# Side-chain swaps in a nanobody against 5-hydroxyisourate hydrolase

The target, 5-hydroxyisourate hydrolase from Hymenoptera: MTFLLLHMSTSVIKEKLSITTHVLDTSRGRPADGLFVCLYKFENNKWIFLKESTTDSNGRCQNLLQDIQENPGSGRFKIEFRVNDYFKRIATAFMYPMIDVMFDVQHPNEHYHIPLLLNPFGYTTYRGS

The starting nanobody, numbered sequentially: EVQLVESGGGLVQPGGSLRLSCAASGFEIKEDFMSWVRQAPGKGLEWIGRILRYGYTSYNPSLKSLVTISRDNSKNTLYLQMNSLRAEDTATYYCAKSPSESRRPYDIKNFDYWGQGTTVTVSS

The predicted pose of the binder on its target:
Amino acid sequence: MTFLLLHMSTSVIKEKLSITTHVLDTSRGRPADGLFVCLYKFENNKWIFLKESTTDSNGRCQNLLQDIQENPGSGRFKIEFRVNDYFKRIATAFMYPMIDVMFDVQHPNEHYHIPLLLNPFGYTTYRGS
Amino acid sequence: EVQLVESGGGLVQPGGSLRLSCAASGFEIKEDFMSWVRQAPGKGLEWIGRILRYGYTSYNPSLKSLVTISRDNSKNTLYLQMNSLRAEDTATYYCAKSPSESRRPYDIKNFDYWGQGTTVTVSS
Repeated sequence: MTFLLLHMSTSVIKEKLSITTHVLDTSRGRPADGLFVCLYKFENNKWIFLKESTTDSNGRCQNLLQDIQENPGSGRFKIEFRVNDYFKRIATAFMYPMIDVMFDVQHPNEHYHIPLLLNPFGYTTYRGS
Repeated sequence: EVQLVESGGGLVQPGGSLRLSCAASGFEIKEDFMSWVRQAPGKGLEWIGRILRYGYTSYNPSLKSLVTISRDNSKNTLYLQMNSLRAEDTATYYCAKSPSESRRPYDIKNFDYWGQGTTVTVSS
């Protein structure tokens, strides 16, 4: 009786991996609006494209996995920031055509926030909250 | 060897619905990037939409309300559901795949395998 109830209860609670980002243009002190990002997962010695998105007016992607039907699980991910299109749109000289940030997900039911502090010739990233 | 075989085309009246199938062999459809593309008579190729690993779908914005892409992994088959068909939807419809390592799996120029196509005619 008890093990049957535990089996049924595990199918009711679903916590999903979430991956978010926030891009701040530190040369302007403003969010980087409309910046293209791509999410990849490393599988079988290859980077597998999962999703593309753009940052909103606050420089955020709310959840890069929200439209993905199957949980990709733990593993190595990367967010690719297409900063060249952003800087071209605002007519600013820049050094990086794109910025790839790789990170490992060990707990595939947690929230991973990977912000980017961006200027035309430098960037900083870390695990945020 | 990779093969893609479309089926389900034919004559349909305006306002009708049709489901196309693409049977795949030589690879597992869930692991690669699959697209539907169409070509109206005398026109260029038009990308319809895609389904990627883990089931992410995206569509050509002009067609998004008319089409749904799905798959059945146990049958290794891709589907295109089309609704509210119009005469301008008359075309040959192809399924295609991109390599699993493609950085631009939605770019038609990067599709490495194509089906033979199935023809849909929307006419009274």

Every structure and binding outcome described here is computed rather than measured.

## Arg53 to valine, Tyr106 to aspartate

Valine in place of Arg53 and aspartate in place of Tyr106 leave predicted binding about on par with the starting design, which remains the template, the best design so far. In CDR2, valine gives up arginine's salt bridge to target Glu43 but still rests against target Ile48. Binder position 106 has no lasting contact either way. The bridge seems dispensable in this setting.

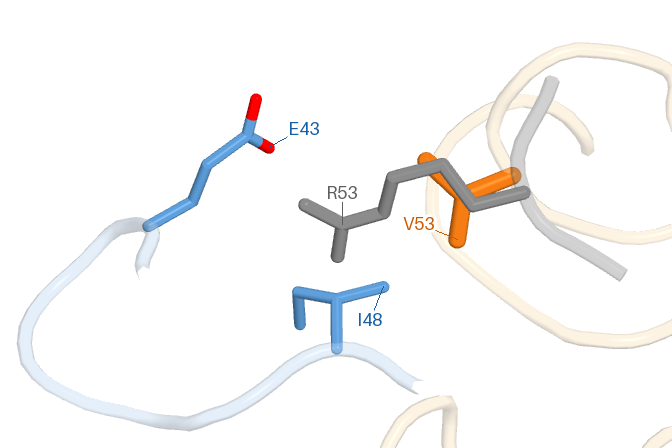
Valine in place of Arg53, with the old side chain gray, the new one orange, and target Glu43 and Ile48 blue. Dashes in these pictures mark polar contacts in a single prediction; the text follows the consensus of the predictions, so the two can differ.

## Tyr56 to asparagine, Ser102 to valine

Introducing asparagine in place of Tyr56 and valine in place of Ser102 improves the modelled grip, and this variant becomes the template. In CDR2, tyrosine lies against target Lys51, Asp67 and Ile68. The smaller asparagine leaves Lys51, keeps the others and hydrogen-bonds to the backbone of target Leu50. That bond plausibly helps, though the swaps arrive together. Binder position 102 only grazes target Phe49 before and after, while binder Tyr54 loses its packing against target Glu43.

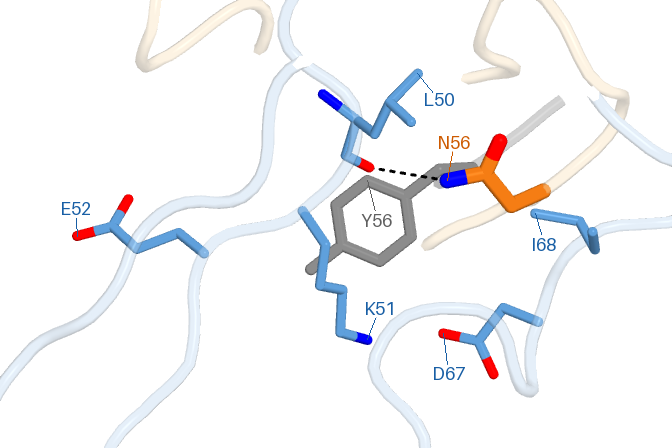
Asparagine in place of Tyr56, with target Leu50, Lys51, Asp67 and Ile68.

## Phe33 and Arg53 to tyrosine

The variant with tyrosine in place of both Phe33 and Arg53 is predicted to bind less tightly than the template. The original residues cover target Phe49, Ile48 and Glu43. The variant cannot be placed reliably on the target, so its contacts offer no explanation.

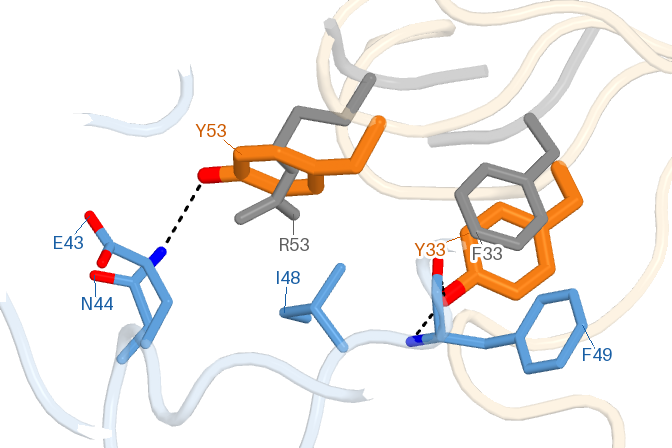
Tyrosine in place of Phe33 and Arg53, with target Glu43, Asn44, Ile48 and Phe49.

## Asn56 to valine, Arg104 to tyrosine

Valine in place of Asn56 and tyrosine in place of Arg104 make predicted binding inferior to the template's. No dependable arrangement emerges. Valine's side chain cannot hydrogen-bond to target Leu50, and tyrosine cannot reproduce arginine's salt bridge to target Glu52, so either loss could matter.

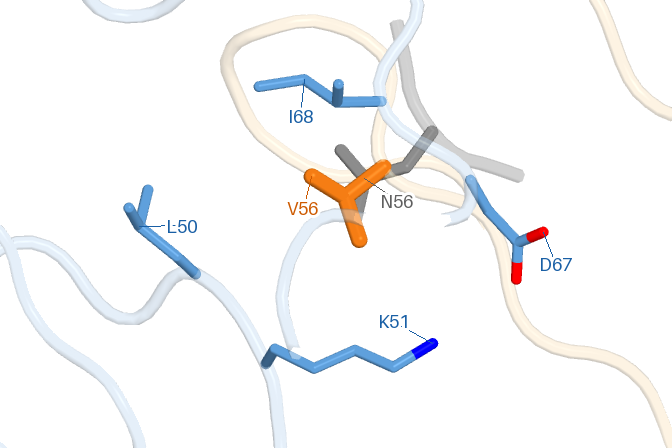
Valine in place of Asn56, with target Leu50, Lys51, Asp67 and Ile68.

## Thr57 to histidine

Putting histidine in place of Thr57 loosens the computed grip. This CDR2 threonine only brushes target Asp67, yet with histidine the binder's placement becomes uncertain. So faint a contact does not explain the setback.

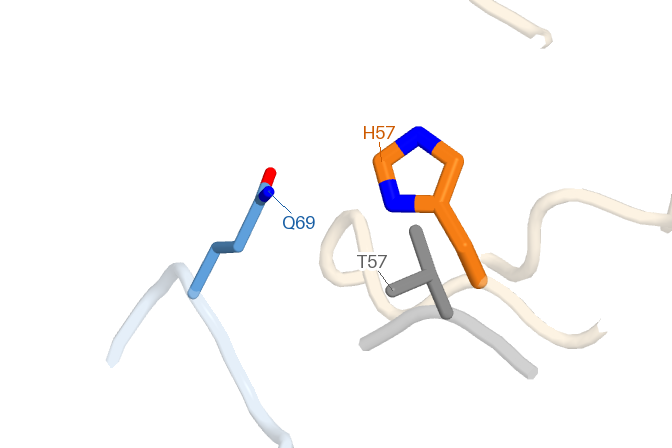
Histidine in place of Thr57, with target Gln69.

## Asn56 to leucine

With leucine in place of Asn56, the complex is expected to be less tight than the template's. Its geometry is unresolved, but the lone swap is informative. Leucine resembles asparagine in shape and lacks its amide, suggesting that the hydrogen bond to target Leu50 is worth more than extra hydrophobic surface.

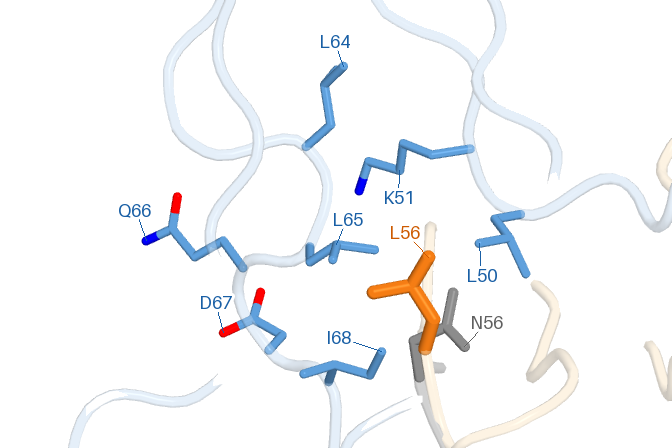
Leucine in place of Asn56, with target Leu50, Lys51 and Leu64 through Ile68.

## Lys30 to arginine, Ser100 to proline

In predicted binding, arginine in place of Lys30 and proline in place of Ser100 make a superior binder, and both enter the template. In CDR1, lysine has no stable partner, whereas arginine lies against target Glu70 and forms a salt bridge with it. In CDR3, proline keeps serine's contact with target Ile48 and its backbone hydrogen bond to target Phe49. Because proline restricts backbone rotation, it may steady the loop, but neither swap can be credited alone.

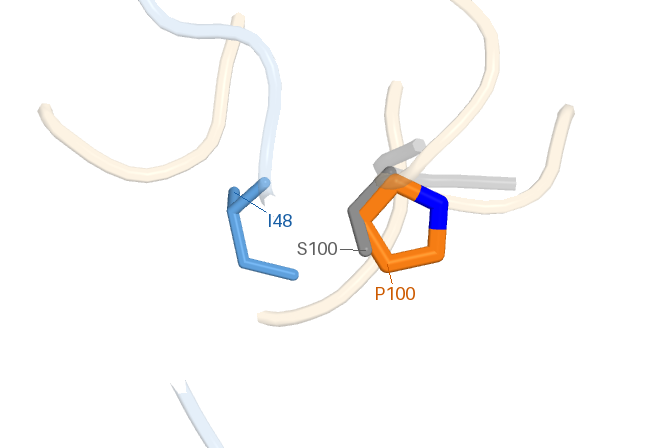
Proline in place of Ser100, with target Ile48.

## Arg53 to glycine

Glycine in place of Arg53 greatly loosens the modelled grip. Without a side chain, it can neither pair with target Glu43 nor cover target Ile48 as arginine does, and no convincing complex appears. Since valine is tolerated in the earlier variant, lost packing or added flexibility seems a likelier cause than lost charge alone.

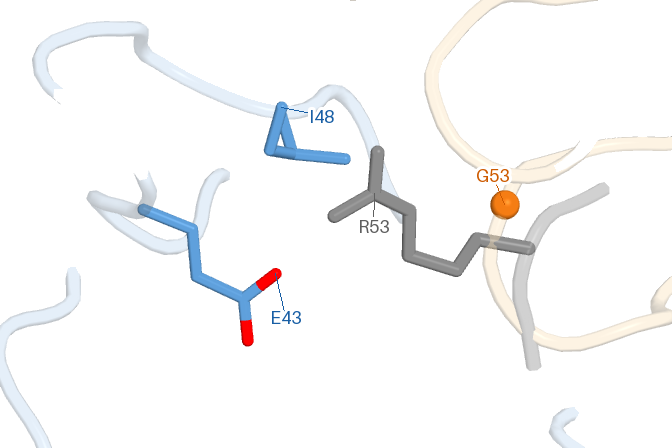
Glycine in place of Arg53, with target Glu43 and Ile48.

## Asn56 and Arg103 to alanine

The variant with alanine in place of both Asn56 and Arg103 is computed to bind less tightly than the template. Ala56 keeps target Asp67 but loses Ile68 and the bond to Leu50. In CDR3, Arg103 stretches across target Cys38, Phe49 and Arg82 and forms a salt bridge with Glu52, whereas alanine merely skims that patch. Both truncations may contribute.

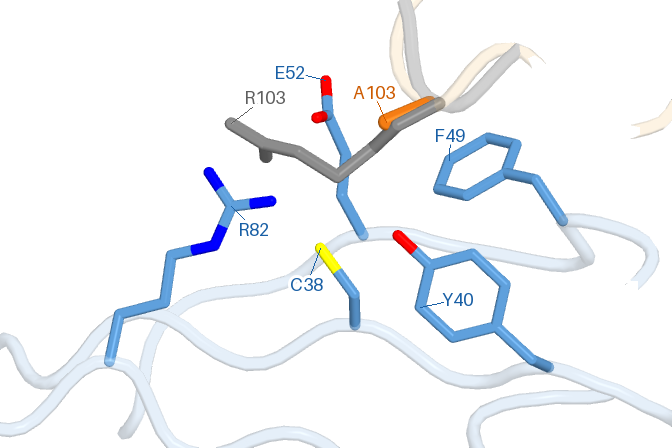
Alanine in place of Arg103, with target Cys38, Tyr40, Phe49, Glu52 and Arg82.

## Tyr54 to phenylalanine, Arg103 to glutamine

Phenylalanine in place of Tyr54 and glutamine in place of Arg103 yield a binder predicted to be inferior to the template. In CDR2, phenylalanine preserves packing against target Leu50, Ile68, Glu70 and Pro72, and backbone bonds to Gln69 and Glu70, but lacks the hydroxyl that bonds to Glu43. Glutamine trades arginine's packing and salt bridge for a hydrogen bond to target Arg82. Binder Arg30 also loses its bridge. Removing a positive charge from beside Arg82 apparently does not offset these losses.

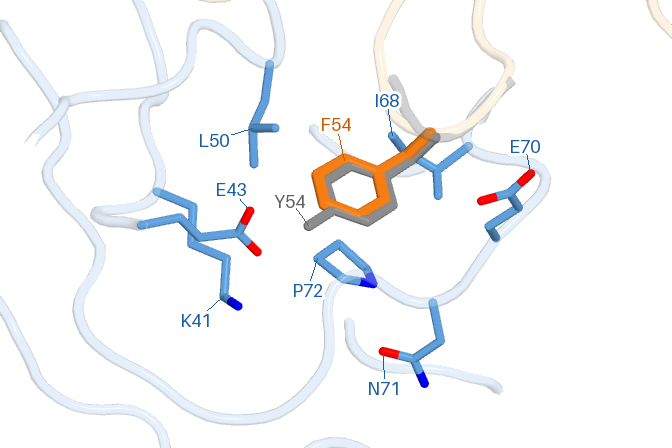
Phenylalanine in place of Tyr54, with target Glu43, Leu50, Ile68, Glu70 and Pro72.

## Asn56 to glycine, Val102 to serine

Introducing glycine in place of Asn56 and serine in place of Val102 weakens the expected grip. Glycine loses the bond to target Leu50 and scarcely reaches Asp67 and Ile68, while serine, like valine, grazes target Phe49. CDR3 contacts also shift: Pro100 loses its backbone bond to Phe49, Arg103 exchanges target Phe49 and Glu52 for a salt bridge to Glu80, and binder Tyr106 settles against Glu52. A swap's effects can thus extend beyond its own contacts.

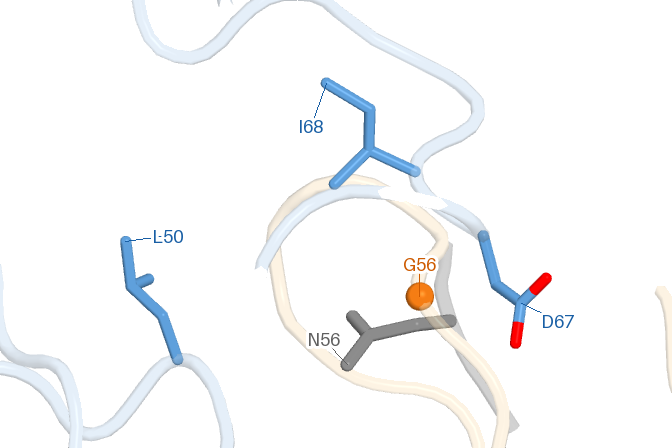
Glycine in place of Asn56, with target Leu50, Asp67 and Ile68.

## Tyr54 to histidine

With histidine in place of Tyr54, the complex is predicted to be far less tight than the template's. The new contacts are uncertain, but a smaller, more polar ring probably cannot both fill the site lined by target Leu50, Ile68 and Pro72 and reach Glu43.

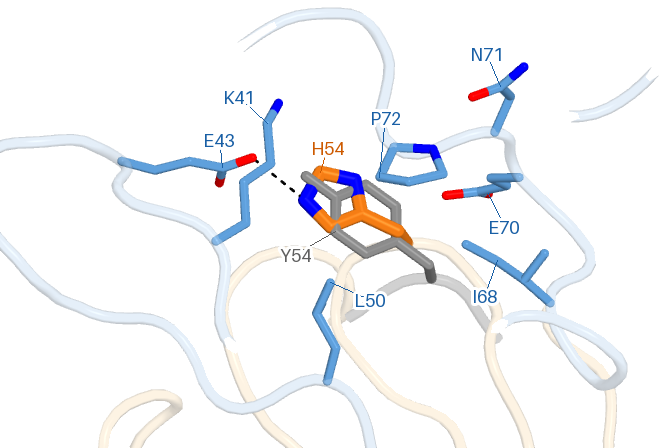
Histidine in place of Tyr54, with target Glu43, Leu50, Ile68, Glu70 and Pro72.

## Arg53 to leucine, Arg103 to methionine

Leucine in place of Arg53 and methionine in place of Arg103 make computed binding far inferior to the template's. The variant finds no clear seat, and neither side chain can maintain the salt bridges to target Glu43 and Glu52. Valine's earlier tolerance at binder position 53 points toward the loss of Arg103, though leucine's different shape could also be responsible.

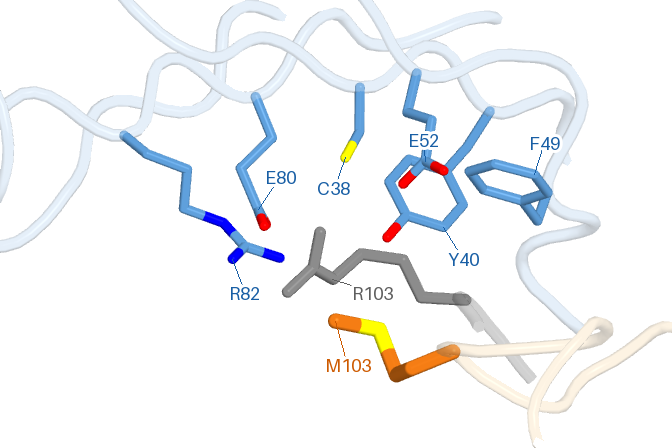
Methionine in place of Arg103, with target Cys38, Phe49, Glu52, Glu80 and Arg82.

## Phe33 to isoleucine, Tyr54 to lysine

Putting isoleucine in place of Phe33 and lysine in place of Tyr54 sharply loosens the predicted grip. The swaps remove the ring against target Ile48 and Phe49 and the ring among Leu50, Ile68 and Pro72. A charged lysine probably suits the latter site poorly, but there is no trustworthy structure, and isoleucine's share is unknown.

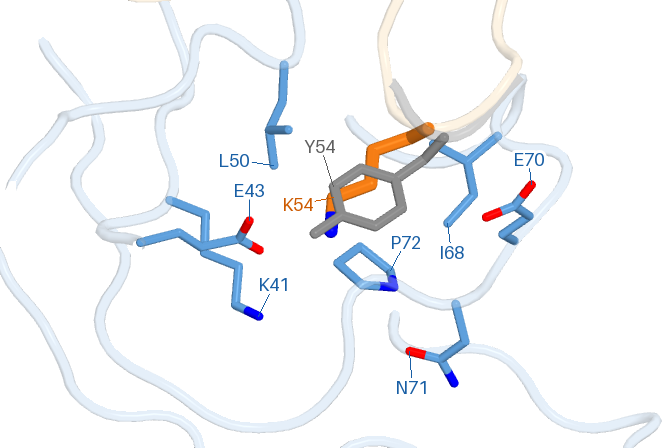
Lysine in place of Tyr54, overlaid on the template's pose, with target Glu43, Leu50, Ile68 and Pro72.

## Phe33 to glutamine

The variant with glutamine in place of Phe33 is predicted to bind far more tightly than the template, and replaces it. In CDR1, phenylalanine presses against target Ile48 and Phe49, whereas glutamine only brushes Phe49. Reduced contact does not itself explain the gain. Perhaps removing the rigid ring lets neighbouring residues sit better.

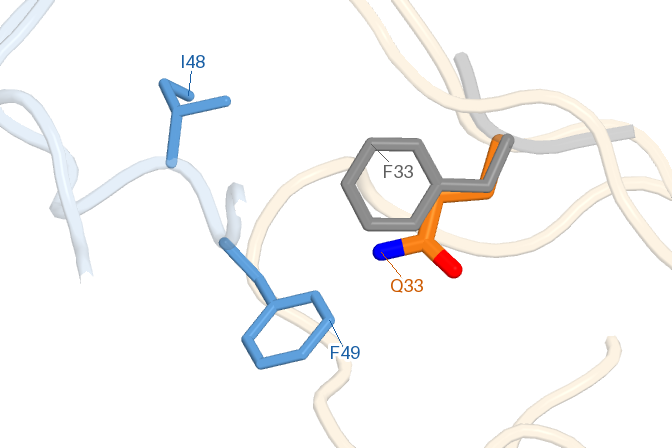
Glutamine in place of Phe33, with target Ile48 and Phe49.

## The resulting design

This variant is the best overall, with predicted binding far better than the start, although confidence in its interface is only moderate. It carries Arg30, Gln33, Asn56, Pro100 and Val102.

Its sequence: EVQLVESGGGLVQPGGSLRLSCAASGFEIREDQMSWVRQAPGKGLEWIGRILRYGNTSYNPSLKSLVTISRDNSKNTLYLQMNSLRAEDTATYYCAKSPPEVRRPYDIKNFDYWGQGTTVTVSS

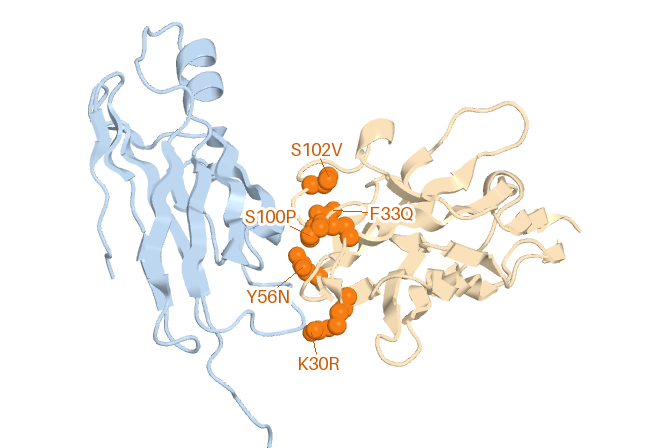
The whole final complex, with the target pale blue, the binder pale orange and side chains that differ from the start as orange spheres.

## What this target wants from a binder

The predictions favor an interface carried by CDR2 and CDR3. Binder position 54 suits tyrosine, whose ring meets target Leu50 and Pro72 while its hydroxyl reaches Glu43. Position 56 suits a compact hydrogen-bonding side chain, asparagine, facing the backbone of target Leu50. Position 53 appears to need a side chain that fits against target Ile48, with arginine also pairing with Glu43.

The favored design places arginines at 103 and 104 against target Glu52, and at 30 against target Glu70. Binder Arg50, Leu52, Arg103 and the backbone of Pro100 gather around target Phe49, while position 33 does much better with glutamine than phenylalanine. Support for Arg30, Pro100, Val102, Arg103 and Arg104 comes only from paired swaps.

The predictions argue against glycine at 53, histidine at 54 or 57, and leucine at 56. Less directly, they discourage other nonpolar residues at 56, phenylalanine or lysine at 54, and uncharged replacements for Arg103.